User: The target is glucose-inhibited division protein B from Gammaproteobacteria, and the binder is an antibody Fv. Every structure and every effect on binding discussed here is a plausible estimate from a structure prediction model, not something measured in a laboratory.

Target sequence: MKPLLAAALCTLLLTACGTNSGVVTLETLVDMQNEYHGERVATRGVVRTFEKPRHYWIEDDKLNRVALQPEDQLPALVGRTVRVVGTFSYTPSTGRIITIEQMELEL

Starting binder, heavy then light, each chain numbered sequentially: VH: EVQLVQSGAEVKKPGESLKISCKGSGYGATPQHIGWVRQMPGKGLEWMGIINMQDGVTRYSPSFQGQVTISADKSISTAYLQWSSLKASDTAMYYCARDDVFLDNYDFWGQGTLVTVSS VL: DIQMTQSPSSLSASVGDRVTITCRASQSVTSILNWYQQKPGKAPKLLIYAASYLQSGVPSRFSGSGSGTDFTLTISSLQPEDFATYYCQQRRYVPWTFGQGTKVEVK

Folding the sequences together gives this model.
Amino acid sequence: MKPLLAAALCTLLLTACGTNSGVVTLETLVDMQNEYHGERVATRGVVRTFEKPRHYWIEDDKLNRVALQPEDQLPALVGRTVRVVGTFSYTPSTGRIITIEQMELEL
Amino acid sequence: EVQLVQSGAEVKKPGESLKISCKGSGYGATPQHIGWVRQMPGKGLEWMGIINMQDGVTRYSPSFQGQVTISADKSISTAYLQWSSLKASDTAMYYCARDDVFLDNYDFWGQGTLVTVSS
Amino acid sequence: DIQMTQSPSSLSASVGDRVTITCRASQSVTSILNWYQQKPGKAPKLLIYAASYLQSGVPSRFSGSGSGTDFTLTISSLQPEDFATYYCQQRRYVPWTFGQGTKVEVK
């Protein structure tokens, strides 16, 4: 009951850190950007945007940042915390990007 | 081309206030975040903090938290660094730099503003 | 805060020399490390980001290597315009600290 639920949560979190499933923090994605390259991830952060050129990213309170694509749903979400699922990629020339499959507002 | 143009050199006395500016111009020059970097005479570079030009949210190095104020006016693409009461130890060159959010670097720098604080 | 220690603090070199500068972080910054060049009276200029990626317009004689805590900037054949001070900066964790600098002087 209580101990089993705690163990399951720990296992899930560890699995998310070491595999292509589960929820990971932006901090972990930045720490392990080469390992997560090409992997499907779930993460969360505050949607930010800028102009010229227009682009969008999510960030946490420690300024870990991942760009989001495609951008069509993002204007309405600027300043909001979202949960996003998608394929993570990293190269030194493009930075960190999630190609969005699913996204939902988080309260 | 991106340009960050800083306000001119300042000569001040201890206890005076000061606000220096960093204005972005040119294609791609609307800065996303502007960082501020101090260089004391003959010393290295010190990261002071950063501001998001869109929403005004700031982060400070612990060494500078409460010592300076970083602010922005996005309508004129300008970031500011200000002191309410200058000290002689504030004598330094102050640079602004454009933060590349995706590549984690400072790719364009202002020319610097020399601040001299002497009695 | 992550301390960045550069070595040497200064060096004397001649045109044509191979110059190597090291930068050590007090804890891992992954590969999120930049190199800047600063000439007297001038603003810093970005040379290398992501530890080894050359900024556009920077000559190919500059190269960077390393990850984790130990990083190297190399100038394969020093040119007259390369006499300057070089700084590393980590961007993994706020505050985004600089090394103390390495001055490369004419022999």

The first design makes the replacement Y53A in light CDR-L2. Y53 packs against the target's P92. Would Y53A be considered an affinity-maturing change?

Reply: No, affinity is predicted to stay flat, so the starting binder remains the running best. A53 only grazes P92. Since losing the ring costs nothing in the prediction, that contact probably contributes little.

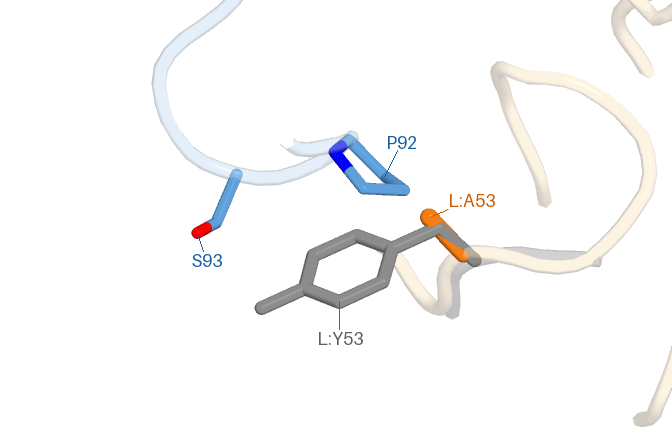
Light Y53A, with the old side chain in gray, the new one in orange and the target's P92 and S93 in blue. Here and below, any dashes link polar atoms that lie close in one sampled model; a bond that most other predictions lack is treated as absent in the text.

User: Next is L103F in heavy CDR-H3. L103 packs on the target's T94. Tell me plainly whether L103F helps or harms binding.

Reply: It harms binding, by the model's estimate, and the running best is unchanged. F103 actually reaches more of the target, packing on P92, S93 and T94. The contacts therefore don't explain the loss; the bulkier ring may simply suit this spot poorly.

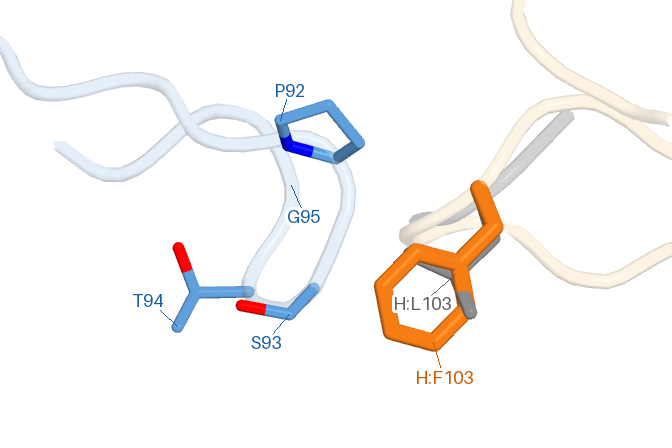
Heavy L103F beside the target's P92, S93, T94 and G95.

User: Now H33Y in heavy CDR-H1, where H33 packs on the target's W57. Does this design gain or lose affinity compared with the running best?

Reply: It is predicted to gain affinity, and Y33 is carried forward. Y33 forms a hydrogen bond to the target's E59 and packs on L63. A likely reason is that tyrosine offers both an aromatic ring and a polar hydroxyl, which suits a patch where greasy and charged residues sit together.

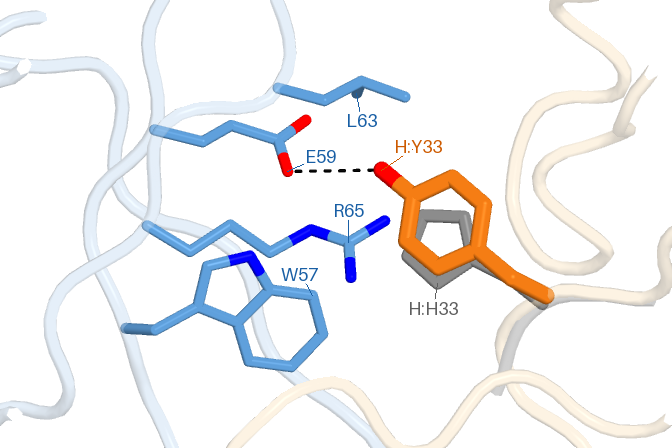
Heavy H33Y beside the target's W57, E59, L63 and R65.

User: With Y33 in place, take I32E in light CDR-L1. I32 makes only slight contact with the target's V30, Q33 and R96. Would one anticipate this design to bind less well than the running best?

Reply: Yes, weaker binding is anticipated from the prediction, and I32 stays. E32 does gain a salt bridge with the target's R96, so the listed contacts don't account for the drop. One possibility is the cost of placing a charge where a nonpolar side chain had been.

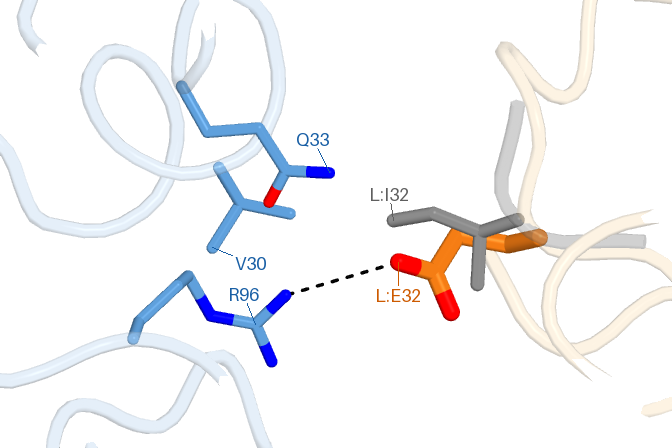
Light I32E beside the target's V30, Q33 and R96.

User: What about D55I in heavy CDR-H2? D55 holds a salt bridge with the target's R48. Would that be an affinity-maturing change?

Reply: No, the computed affinity is about the same, and D55 is kept. I55 has no charge to offer and merely brushes R48. The salt bridge looks sensible on paper, but its loss goes unpunished here, which suggests it adds little overall.

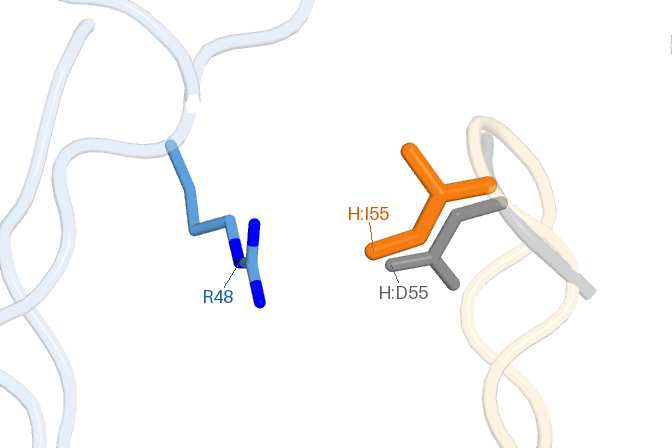
Heavy D55I beside the target's R48.

User: Then Q32G in heavy CDR-H1. In the running best, Q32 packs on the target's F50 and W57. Does Q32G help or harm?

Reply: It helps, according to the prediction, and G32 joins Y33 in the running best. G32 has no side chain and barely meets F50, so the gain comes despite lost contact and the contacts don't explain it. Perhaps polar glutamine was a poor partner for two aromatic residues.

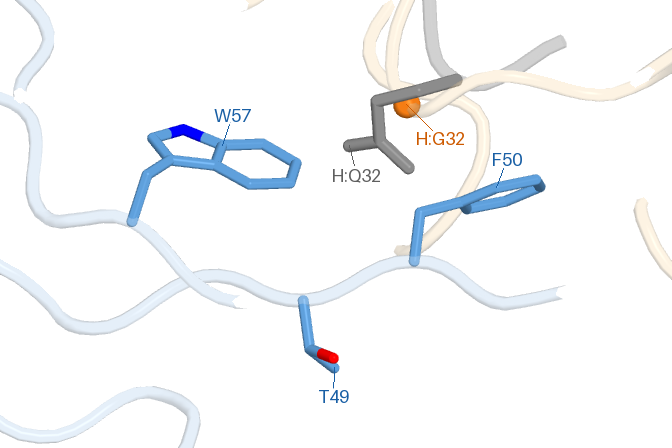
Heavy Q32G beside the target's T49, F50 and W57.

User: Next, R91I in light CDR-L3. R91 sits near the target's R65, positive beside positive. Does the design gain or lose affinity against the running best?

Reply: Neither; affinity is predicted to be conserved, and R91 remains. I91 has no steady contact with the target, while light T30 now packs on the target's D31. Removing the like charges might be expected to help, but any relief seems too small to show.

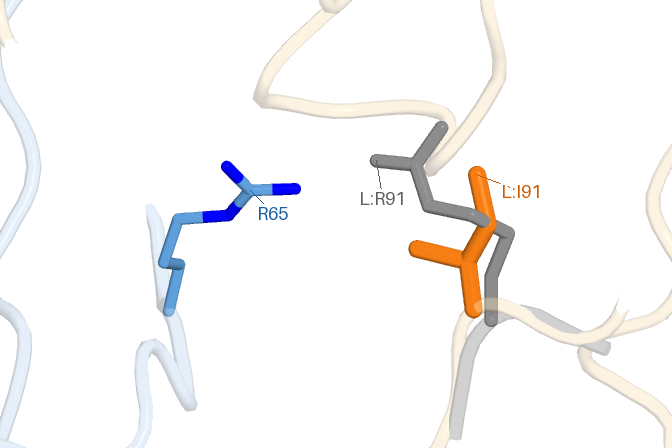
Light R91I beside the target's R65.

User: Now two light-chain replacements together, Y49L+R92E. Y49, in the framework, only skims the target's P92 and S93. R92, in CDR-L3, forms a salt bridge with D31, hydrogen bonds to N64 and to the backbone of E27, and packs on V30. Would one expect weaker binding than the running best?

Reply: Yes, much weaker binding is anticipated by the model, and both original residues stay. L49 still touches P92 lightly, but E92 now lies close to the target's E27 and D31, so attraction becomes repulsion. Light T30 packs on D31 and light I32 on V30, without rescuing the design. The charge reversal is the likelier culprit, though the pair was not separated.

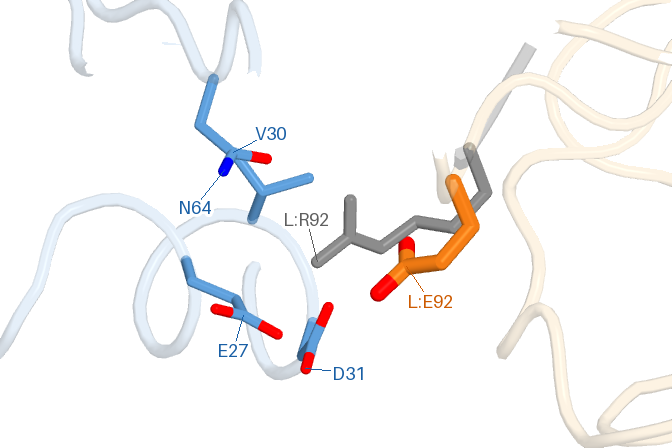
Light R92E, from the paired design, beside the target's E27, V30, D31 and N64.

User: Consider T30Y in heavy CDR-H1. T30 packs on the target's F50. Would this mature affinity?

Reply: No, predicted affinity stays flat, and T30 is retained. Despite its larger aromatic side chain, Y30 makes less of F50 than threonine did. Extra size seems to find no useful partner at this position.

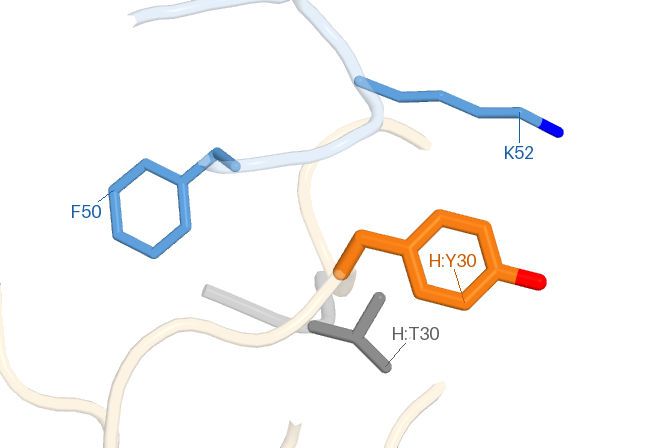
Heavy T30Y beside the target's F50 and K52.

User: The next design pairs two heavy replacements, N52D+D99E. N52, in CDR-H2, lightly touches the target's R48 and E59; D99, in CDR-H3, forms a salt bridge with R65. Does the pair help or harm?

Reply: It is predicted to harm binding, so N52 and D99 stay. D52 gains a salt bridge with the target's R48, and E99 keeps the one with R65. Elsewhere, heavy Y33 trades packing on L63 for packing on R65, and heavy D104 loses its salt bridge with R65. Those side effects may explain the loss, but neither replacement can be blamed alone.

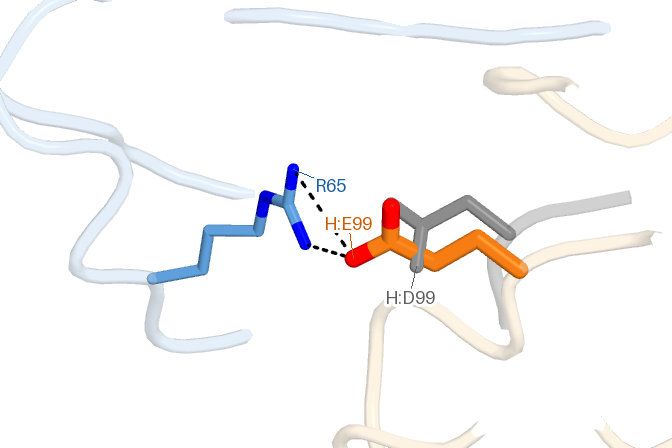
Heavy D99E, from the paired design, beside the target's R65.

User: Another pair crosses the chains: heavy T30A+light T30I. Heavy T30, in CDR-H1, packs on the target's F50; light T30, in CDR-L1, just grazes D31. Does this design gain or lose affinity compared with the running best?

Reply: Neither; the model has affinity holding steady, and both threonines stay. Heavy A30 packs on the target's E51, light I30 packs on D31, and light A50 now packs on P92. These small contacts at the edges apparently add nothing decisive, though opposing effects within the pair can't be excluded.

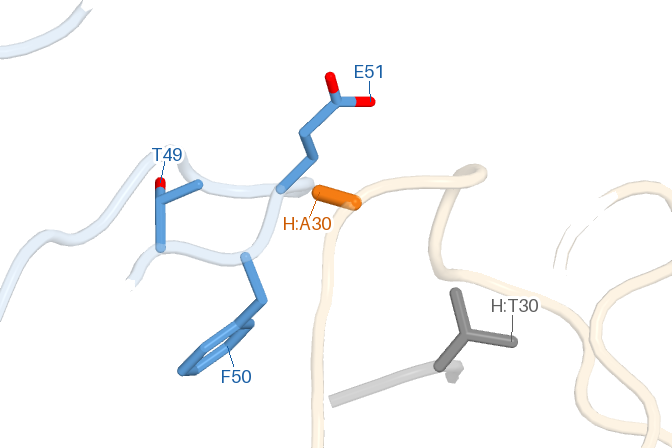
Heavy T30A, from the paired design, beside the target's T49, F50 and E51, with the old binder laid onto the new pose.

User: What of D104Q in heavy CDR-H3? D104 forms salt bridges with the target's R65 and R96. Would weaker binding be anticipated?

Reply: Yes, far weaker binding is predicted, and D104 stays. Q104 keeps a hydrogen bond to R96, and heavy L103 newly packs on S93, but both salt bridges vanish. The likely reason is charge: neutral glutamine can't balance the target's arginines as aspartate does.

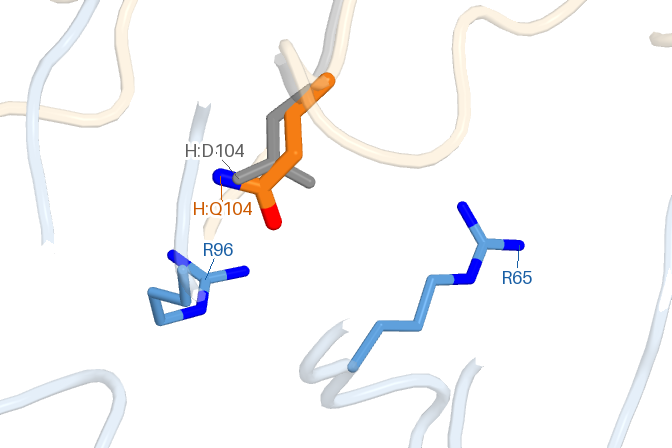
Heavy D104Q beside the target's R65 and R96.

User: Now Y33H, which puts the original histidine back in heavy CDR-H1. Y33 packs on the target's W57, E59 and L63 and hydrogen bonds to E59. Is that affinity-maturing?

Reply: No, it is predicted to erode affinity badly, and Y33 stays. H33 keeps only the packing on W57, while heavy M53 picks up F50. Losing the contacts with E59 and L63 fits the direction of the result. Why the penalty looks larger than the earlier gain from H33Y isn't clear from the contacts; G32 is now also present.

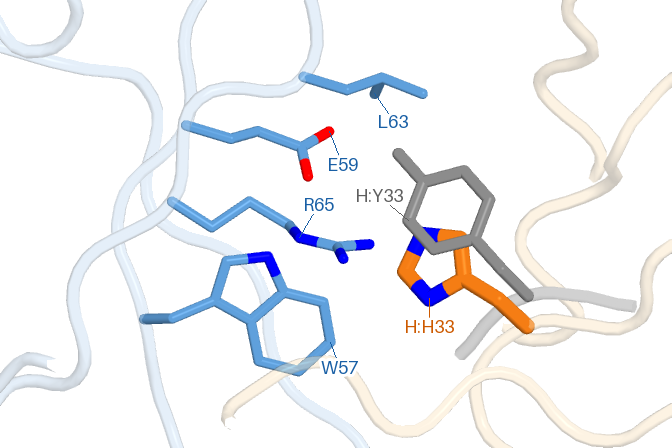
Heavy Y33H beside the target's W57, E59, L63 and R65.

User: Next is heavy Y33R+light Y53I. Y33 has the contacts just described, and light Y53, in CDR-L2, packs on the target's P92. Help or harm?

Reply: Harm, and a great deal of it, in the prediction; both tyrosines stay. R33 forms a salt bridge with the target's E59 but sits close to R48 and R65, which carry the same charge. I53 still packs on P92, and light T30 packs on D31. Repulsion at R33 is the likelier cause, since Y53A was tolerated, but the pair wasn't split.

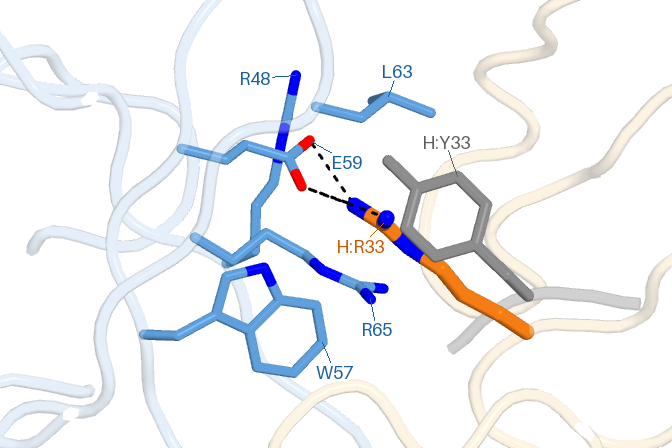
Heavy Y33R, from the paired design, beside the target's R48, W57, E59, L63 and R65.

User: Then heavy N52Y+L103H. N52, in CDR-H2, barely meets the target's R48 and E59; L103, in CDR-H3, packs on T94. Does this design gain or lose affinity against the running best?

Reply: It is predicted to gain affinity, and both replacements are carried forward. Y52 packs on the target's R48 and hydrogen bonds to the backbone of T49. H103 packs on S93 and hydrogen bonds to its backbone. Both new side chains combine a ring with polar groups, which may be why they find partners here, but their shares of the gain are unknown.

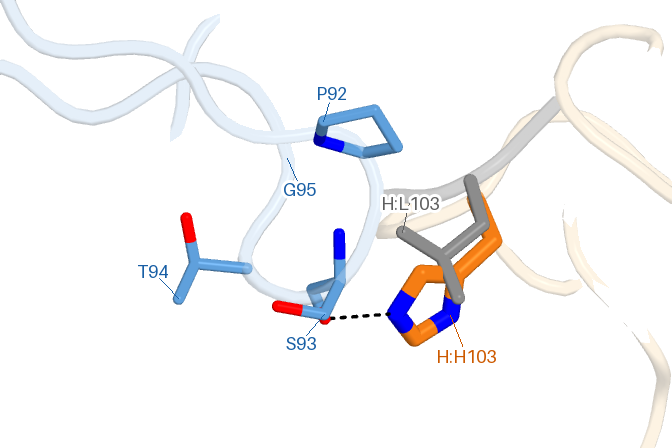
Heavy L103H, from the paired design, beside the target's P92, S93, T94 and G95.

User: Last, F102L in heavy CDR-H3, where F102 packs on the target's H55 and A67. Would one anticipate weaker binding than the running best?

Reply: No, comparable binding is anticipated from the model, and F102 stays. L102 keeps H55 but loses A67, while heavy R98 gains a hydrogen bond to the backbone of K52. A smaller nonpolar side chain seems sufficient here.

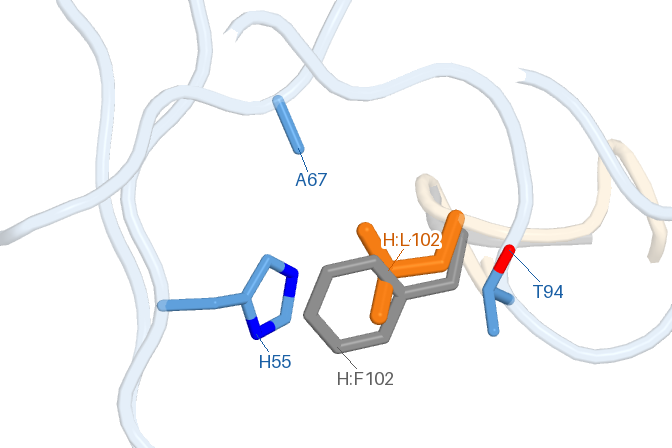
Heavy F102L beside the target's H55, A67 and T94.

User: So which design finishes best?

Reply: The one carrying heavy Q32G, H33Y, N52Y and L103H, with the light chain unchanged. It is predicted to bind far better than the starting binder.

Final binder, heavy then light: VH: EVQLVQSGAEVKKPGESLKISCKGSGYGATPGYIGWVRQMPGKGLEWMGIIYMQDGVTRYSPSFQGQVTISADKSISTAYLQWSSLKASDTAMYYCARDDVFHDNYDFWGQGTLVTVSS VL: DIQMTQSPSSLSASVGDRVTITCRASQSVTSILNWYQQKPGKAPKLLIYAASYLQSGVPSRFSGSGSGTDFTLTISSLQPEDFATYYCQQRRYVPWTFGQGTKVEVK

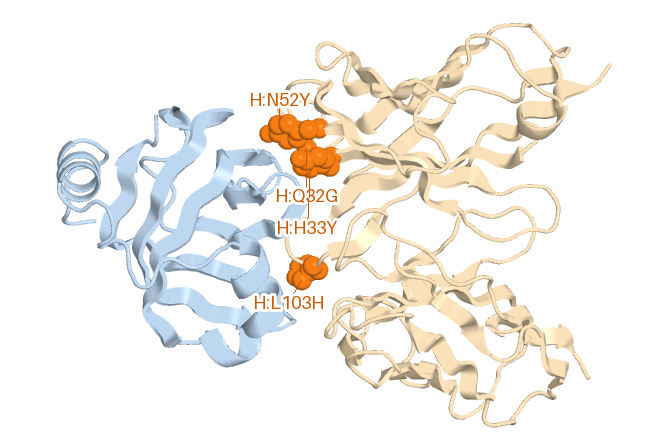
The whole final complex, with the target in pale blue, the binder in pale orange and the side chains that differ from the start as orange spheres.

User: What does this target want from a binder?

Reply: The predictions favor tyrosine at heavy 33, able to pack on the target's W57 and L63 and hydrogen bond to E59; histidine and arginine both fare worse there, though arginine was tested only in a pair. They favor aspartate at heavy 104 to face R96, and arginine at light 92 to face D31, with a caveat: R92E came together with Y49L.

At heavy 32, glycine is preferred to glutamine. Tyrosine at heavy 52 and histidine at heavy 103 look favorable together, but neither is proven alone; phenylalanine at 103 is disfavored.

Heavy 30, 55 and 102 and light 53 and 91 tolerate the changes tried, so they seem less promising places to seek large gains. Above all, the predictions advise against putting negative charge near E27 and D31, or positive charge near R48 and R65. A new salt bridge is no guarantee either: light I32E gains one and is still predicted to bind less well.